Nanobody variants against CueR

The target is the bacterial HTH-type transcriptional regulator CueR: MTTPGSHDASARPPLLDIGEVARRTGTSPSALRYYERLGLLAPAARNGLRRAYTPDVLDRIALILNARATGFSLNELVAVLDGEPDAVRRSIASKSREIEDRIREMEQARARLAHALTCRHGDILACPAFLRGLREALPEQER

The starting nanobody, numbered sequentially along its chain, is: DVQLQASGGGSVQAGGSLRLSCVASQNIIEYGNLGWYRQVPGSQRERVALITIDDTTYAGSVEGRFTISRDNAKNSIYLQMNNLKPEDSAVYYCRALTSGRYWGQGTQVTVSS

Here is the predicted structure of the unmutated complex.
């Protein structure tokens, strides 16, 4: 946007209101206020009664959304943001290992379903091979 | 980066009161998210109070005893600590969301029984 007649070299970057932040991030205004209550983000100013943000808030919200998508709870994310850089690295590595374990579990589940579909029994739920596979998946509790 | 400096610590008997102050190098107190944190050596920092534009929140261990407030004219936030207990002894820090991950120097609070 060009400011007519302006010679002000110190002009601040444009601020975003909460509605525009919500629109750009797909995050409701109530969720944005909740993140603020947890200390995960903050406005830069007020525009009248409304919160105003610098554009870098979009990076912070992207971090929040991606952390949630990778399995961090909001409380875990608060702890990450409050932590030292080495602790942050350890948290990311730990989450990555959790995801790898989940992938293996999902692959095993998919393999069991694929195997069940090869069963020739008219009722898969009565198939002896299928039922044996289910029993072998139980946690080892008998000793 | 915003610079925040905590002060006002000291020694006090259990049941006593102290008021901590935190002054910012830039004028962000009015609308920023600012918090008080404490750390005992060997432990992780604990958030004890947070002030936002609309709200205040407290750790359960200090609720009812501690009050966070701000003074925009002095570009400061405060932590009023009442009914202090020995377990409140720690180094106290203030932090703004925008100050990055730098904690600076804290202020020591020592509560003797």
């Amino acid at each position: 946007m060009t400011t007519p007649g302006s010679h002000d070299a110190s002009a601040r970057p444009p601020l975003l209101d909460i509605g525009e932040v919500a629109r750009r991030t797909g995050t409701s205004p109530s969720a944005l206020r909740y993140y603020e209550r947890l200390g995960l983000l903050a406005p830069a100013a007020r525009n009248g009664l409304r919160r105003a943000y610098t554009p870098d808030v979009l990076d912070r919200i992207a971090l929040i959304l991606n952390a949630r998508a990778t399995g961090f709870s909001l409380n875990e994310l608060v702890a990450v943001l409050d932590g030292e850089p080495d602790a942050v690295r350890r948290s990311i590595a730990s989450k990555s290992r959790e995801i790898e374990d989940r992938i293996r579990e999902m692959e095993q589940a998919r393999a069991r379903l694929a195997h069940a579909l090869t069963c020739r029994h008219g009722d898969i739920l009565a198939c002896p091979a299928f039922l044996r596979g289910l029993r072998e998946a139980l946690p080892e509790q008998e000793r | 980066d915003v610079q925040l400096q905590a002060s006002g610590g000291g020694s006090v008997q259990a049941g006593g009161s102290l008021r901590l102050s935190c002054v910012a190098s830039q004028n962000i107190i009015e609308y920023g998210n600012l918090g008080w944190y404490r750390q005992v050596p060997g432990s992780q920092r604990e958030r004890v109070a947070l002030i936002t534009i609309d709200d205040t929140t407290y750790a359960g261990s200090v609720e009812g005893r501690f009050t966070i407030s701000r003074d925009n004219a002095k570009n400061s936030i405060y932590l009023q600590m009442n009914n202090l207990k020995p377990e409140d002894s720690a180094v106290y820090y203030c932090r703004a969301l925008t100050s990055g991950r730098y904690w600076g120097q804290g202020t020591q609070v020592t509560v003797s029984s």

All structures and binding outcomes described here are computed predictions, not measurements.

What does Leu50Val, in the binder's CDR2, do to the starting design?

Result: The edit is predicted to impair binding. Neither version can be placed reliably on CueR, so contacts cannot explain why. The starting design remains the reference, meaning the best design so far, against which each mutant is judged.

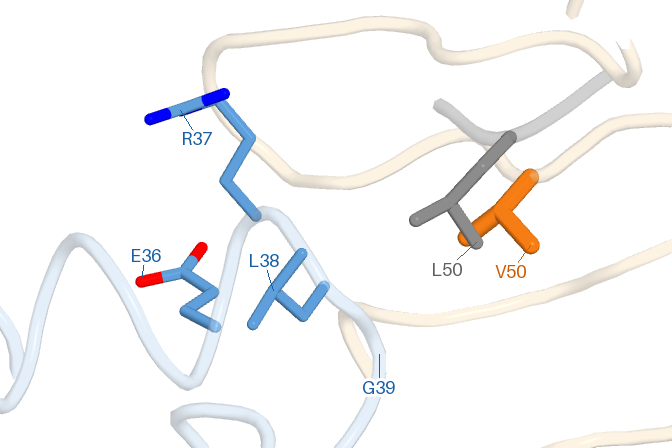
Leu50Val beside target Glu36, Arg37, Leu38 and Gly39, with the old side chain gray, the new one orange and target residues blue. In every panel, a dashed line is a polar contact in that particular model; the text follows the consensus of the predictions, so the two can differ.

How does the binder fare with Tyr31Met in CDR1 and Ile53Thr in CDR2 together?

Result: This pair is expected to reduce affinity and is dropped. The binding arrangement is still uncertain, and neither edit can be blamed alone.

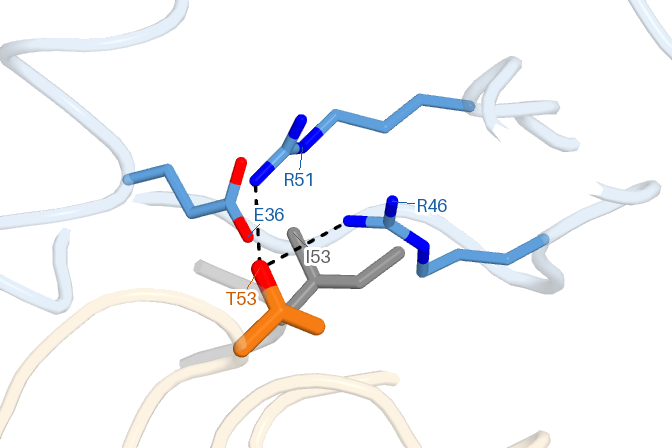
Ile53Thr with target Glu36, Arg46 and Arg51.

What follows from Ile53Leu, which moves a branch in this CDR2 side chain?

Result: Binding is predicted to improve, and the mutant becomes the reference. The previously unsettled binder now has a defined placement, with its Leu53 resting against target Pro43, Arg46 and Arg51. Proline rings and arginine stems offer nonpolar surface, and since leucine and isoleucine are the same size, shape probably makes the difference.

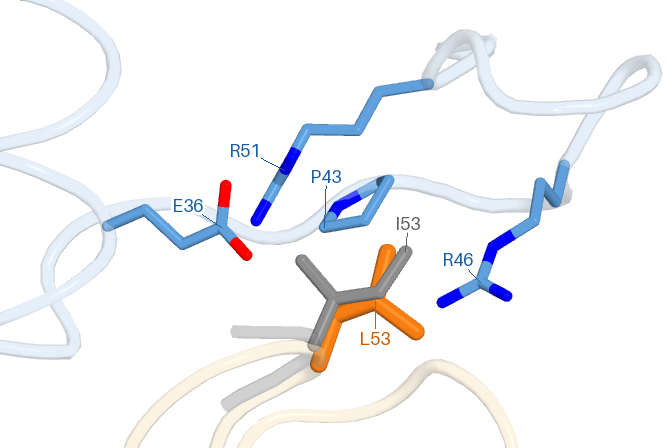
Ile53Leu with target Glu36, Pro43, Arg46 and Arg51.

What happens when Thr57Ile makes a CDR2 position more hydrophobic?

Result: Reduced affinity is expected, so threonine stays. Binder Thr57 lies against target Arg37, whereas the mutant has no dependable placement. A small polar group may suit that charged neighbor better.

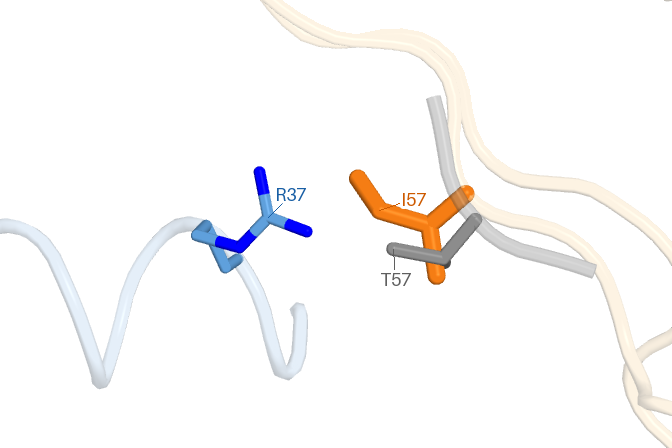
Thr57Ile beside target Arg37.

How does the binder respond to Gly32Tyr in CDR1?

Result: The edit is predicted to impair binding severely. Binder Gly32 only grazes target Ala42, and with tyrosine the complex becomes uncertain. The ring may lack room, or the loop may need glycine's backbone flexibility.

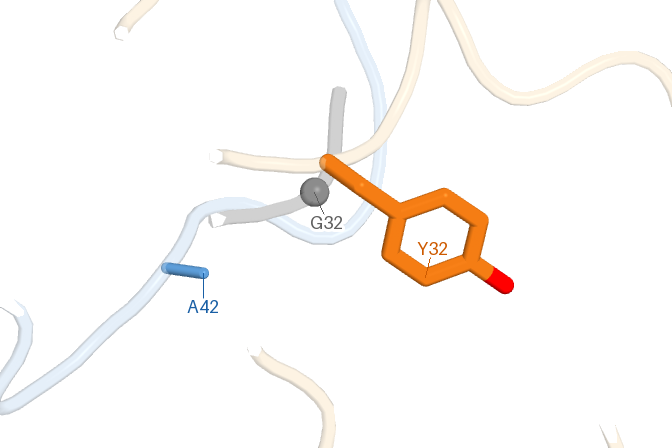
Gly32Tyr beside target Ala42.

What is the effect of reversing a CDR3 charge with Arg95Glu?

Result: Affinity is expected to be greatly reduced. Binder Arg95 forms a salt bridge with target Asp82 and a hydrogen bond to the backbone of target Leu81. The mutant cannot be placed reliably, but glutamate would presumably lose both interactions and repel the aspartate.

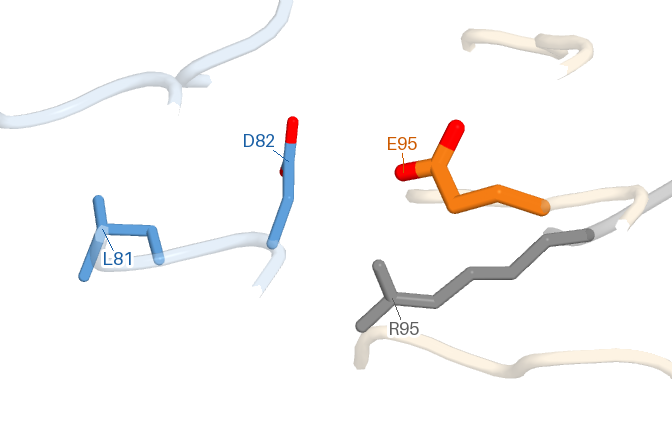
Arg95Glu with target Leu81 and Asp82.

What does Tyr31Arg do in CDR1?

Result: Predicted binding is about the same, and the reference keeps tyrosine. Binder Tyr31 sits against target Ala44 and Ala45, while arginine only brushes the target stretch from Ala42 to Ala45. Binder Trp103 gains contact with target Glu84, which may offset the looser fit.

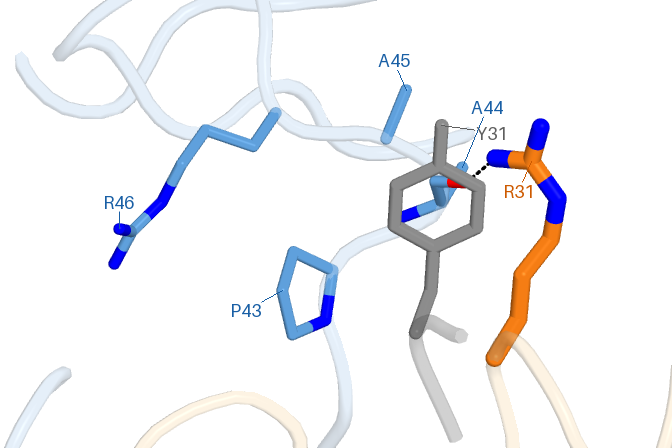
Tyr31Arg with target Pro43, Ala44, Ala45 and Arg46.

How does the CDR1 edit Gly32Ile compare with the reference?

Result: It is expected to reduce affinity. Glycine's light contact with target Ala42 gives way to an unresolved arrangement. The penalty is smaller than with tyrosine, but both mutants suggest that this binder position tolerates bulk poorly.

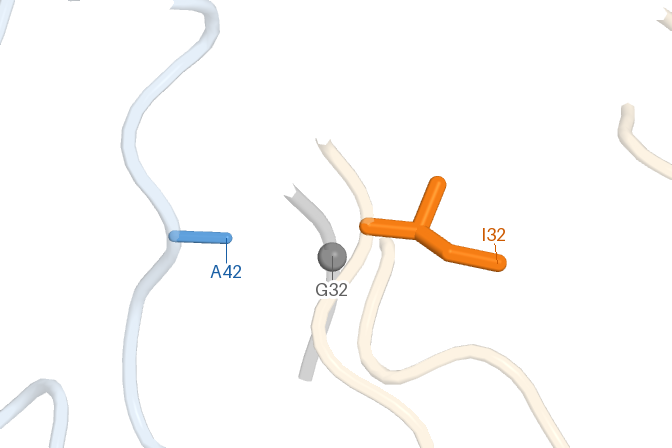
Gly32Ile beside target Ala42.

What if Thr52Lys puts a positive charge in CDR2?

Result: A large impairment of binding is predicted. Binder Thr52 rests against target Glu36, so lysine might seem a natural partner, yet the mutant finds no convincing placement. Its long side chain may crowd this part of the interface.

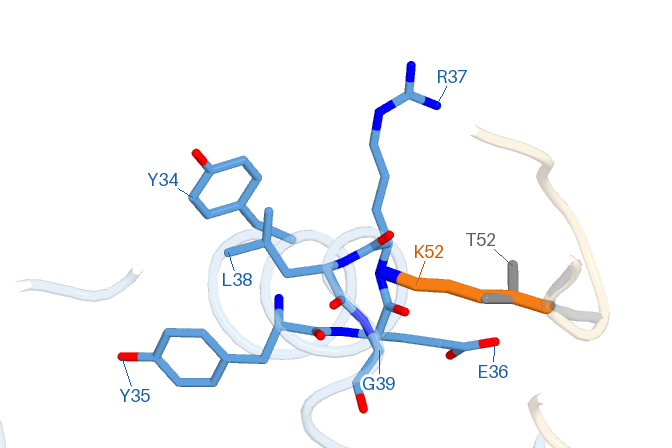
Thr52Lys, laid onto the earlier design's pose, with target Tyr34 through Gly39.

What comes of combining Thr52Gly in CDR2 with Arg101Gln in CDR3?

Result: Together they are expected to enhance affinity, and both enter the reference. Binder Gly52 gives up threonine's contact with target Glu36 and has no lasting partner. Binder Arg101 hydrogen-bonds to the backbone of target Val80, Leu81 and Gly83, while glutamine keeps only the Leu81 bond.

Other hydrogen bonds shift along the target backbone: binder Asn33 moves from Leu41 to Glu36, and binder Arg95 from Leu81 to Gly39. Binder Gln39 also gains a bond to target Glu84. The smaller side chains may let the nanobody settle differently, though neither edit can be credited separately.

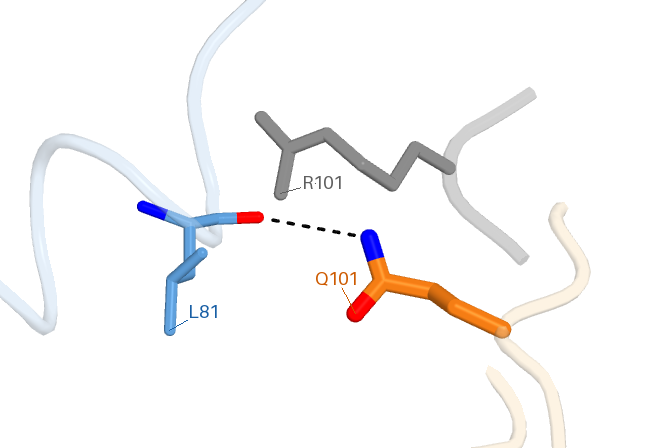
Arg101Gln beside target Leu81, with the old binder laid onto the new pose.

How does Leu53Lys in CDR2 affect this new reference?

Result: The edit is predicted to impair binding sharply. Binder Leu53 leans on target Arg46 and Arg51, and with lysine no clear arrangement emerges. Repulsion from the arginines and lost nonpolar contact are both plausible causes.

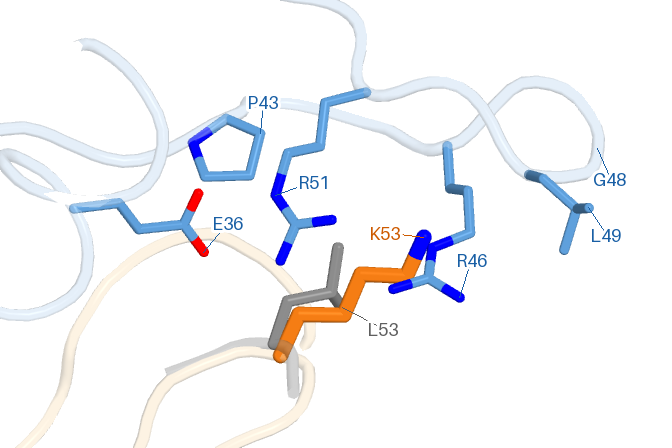
Leu53Lys, laid onto the earlier design's pose, with target Glu36, Pro43, Arg46, Gly48, Leu49 and Arg51.

What does Leu50Thr, also in CDR2, bring?

Result: It is expected to reduce affinity. Binder Leu50 skims target Arg37, Leu38 and Gly39, but threonine holds no steady contact. Binder Leu53 regains target Pro43, while binder Tyr31 loses target Arg46. Valine and threonine are both shorter and branch next to the backbone, so leucine's reach or shape may matter here.

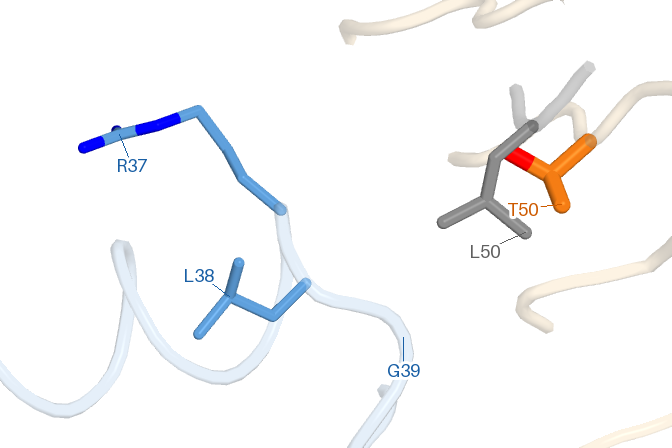
Leu50Thr with target Arg37, Leu38 and Gly39.

What happens when Gln101Ile swaps an amide for a hydrocarbon in CDR3?

Result: Improved binding is predicted, and this mutant takes over as the reference. Glutamine's hydrogen bond to the backbone of target Leu81 is replaced by isoleucine nestling against that residue. Binder Arg95 recovers its bond to the same backbone, and the backbone of binder Ser99 gains one to target Arg60. Nonpolar contact seems to suit the target leucine, and the added bonds may contribute.

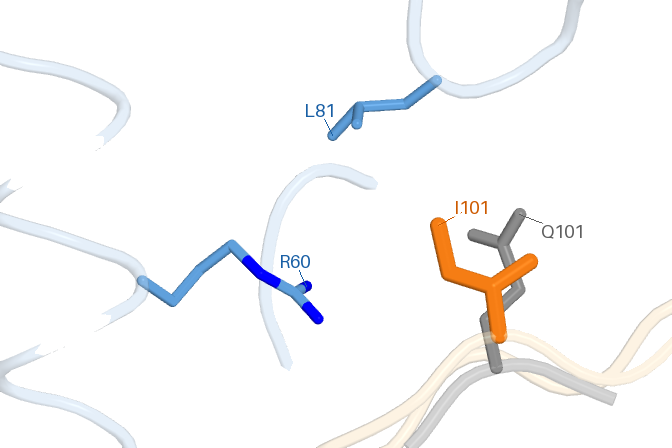
Gln101Ile with target Arg60 and Leu81.

How do Asn33Val in CDR1 and Ser99Asn in CDR3 perform together?

Result: Expected affinity is essentially unchanged, and neither edit is kept. Binder position 33 trades a hydrogen bond to the backbone of target Glu36 for contact with target Ala42. Binder position 99 loses its bond to target Arg60 and just reaches target Asp56. Meanwhile, binder Asp55 gains a salt bridge with target Arg37, and binder Leu97 meets target Gly39, so gains and losses may cancel.

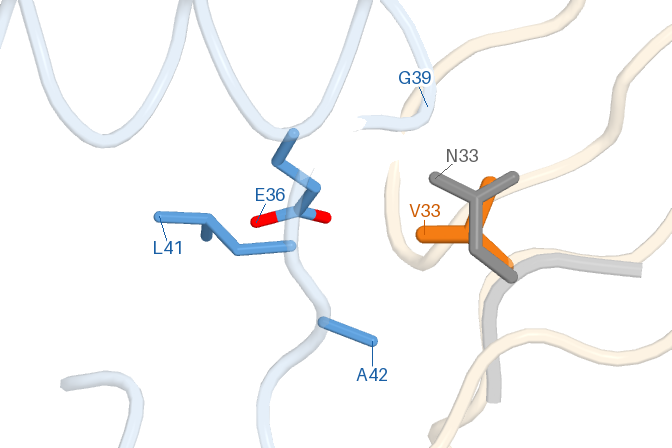
Asn33Val with target Glu36, Gly39, Leu41 and Ala42.

What is the effect of shortening a CDR2 side chain with Leu53Ala?

Result: This edit is predicted to impair binding. Leucine fits against target Pro43, Arg46 and Arg51, whereas alanine makes only glancing contact with target Glu36 and Arg46. Binder Leu97 picks up target Ala42, apparently too little to replace the lost surface.

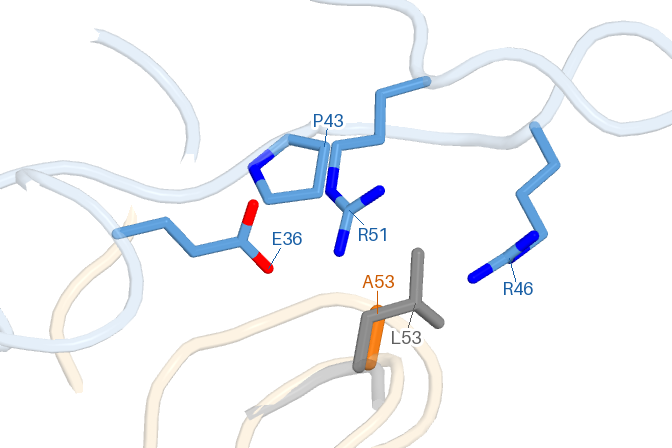
Leu53Ala with target Glu36, Pro43, Arg46 and Arg51.

What about Leu53Arg at the same binder position?

Result: It is expected to reduce affinity greatly. In place of leucine's snug fit, a positive charge sits close to target Arg46 and probably repels it. The hydrogen bonds from binder Arg95 to target Leu81 and from binder Ser99 to target Arg60 disappear, although binder Leu97 adds contacts with target Gly39 and Ala42.

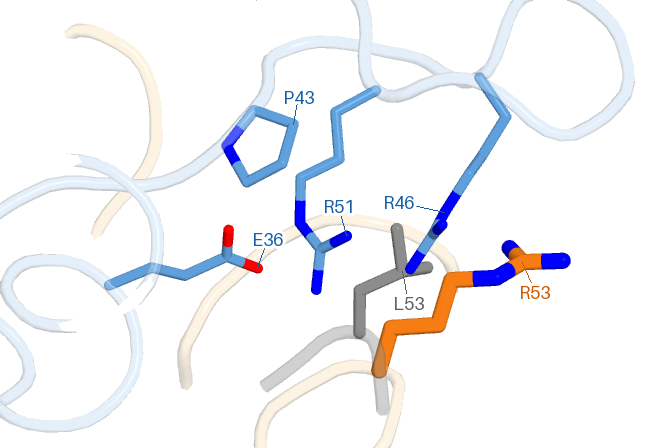
Leu53Arg with target Glu36, Pro43, Arg46 and Arg51.

How does a negative charge fare there, as Leu53Asp?

Result: Binding is predicted to be severely impaired. Aspartate could in principle pair with target Arg46 or Arg51, but the mutant has no trustworthy placement. With either charge disfavored, leucine's nonpolar bulk and shape are the likely requirement.

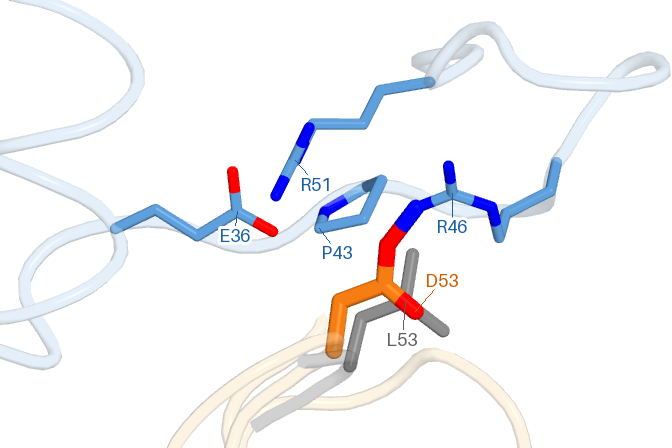
Leu53Asp with target Glu36, Pro43, Arg46 and Arg51.

The best design overall carries Thr52Gly, Ile53Leu and Arg101Ile, the last reached through glutamine. It is predicted to bind far better than the start, with moderate confidence in the modelled interface. Its sequence is: DVQLQASGGGSVQAGGSLRLSCVASQNIIEYGNLGWYRQVPGSQRERVALIGLDDTTYAGSVEGRFTISRDNAKNSIYLQMNNLKPEDSAVYYCRALTSGIYWGQGTQVTVSS

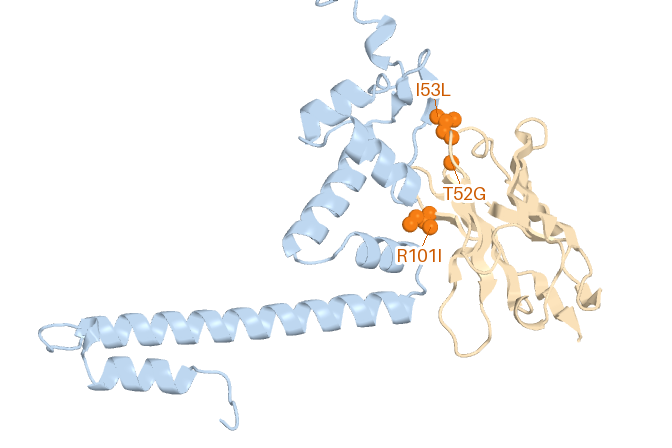
The final complex, with the target pale blue, the binder pale orange and side chains that differ from the start as orange spheres.

Against CueR, the predictions favor leucine at binder position 53, lying on target Pro43, Arg46 and Arg51, while binder Asp54 supplies the salt bridges to those arginines. They also favor a positive Arg95 facing target Asp82, a nonpolar Ile101 against target Leu81, and leucine at binder position 50. Glycine suits binder position 32 and perhaps 52, where it is tested only in a pair.

Framework residues, untested by edits, also carry the modelled interface: binder Tyr37, Arg47 and Trp103 gather around target Asp82, and binder Gln39 bonds to target Glu84. In CDR3, the likewise untested Leu97 covers target Leu40 and Leu41. Binder positions 31, 33 and 99 appear to allow some variation. On the binder, the predictions argue against charge or a small side chain at 53, an acid at 95, bulk at 32, lysine at 52, isoleucine at 57 and short branched residues at 50.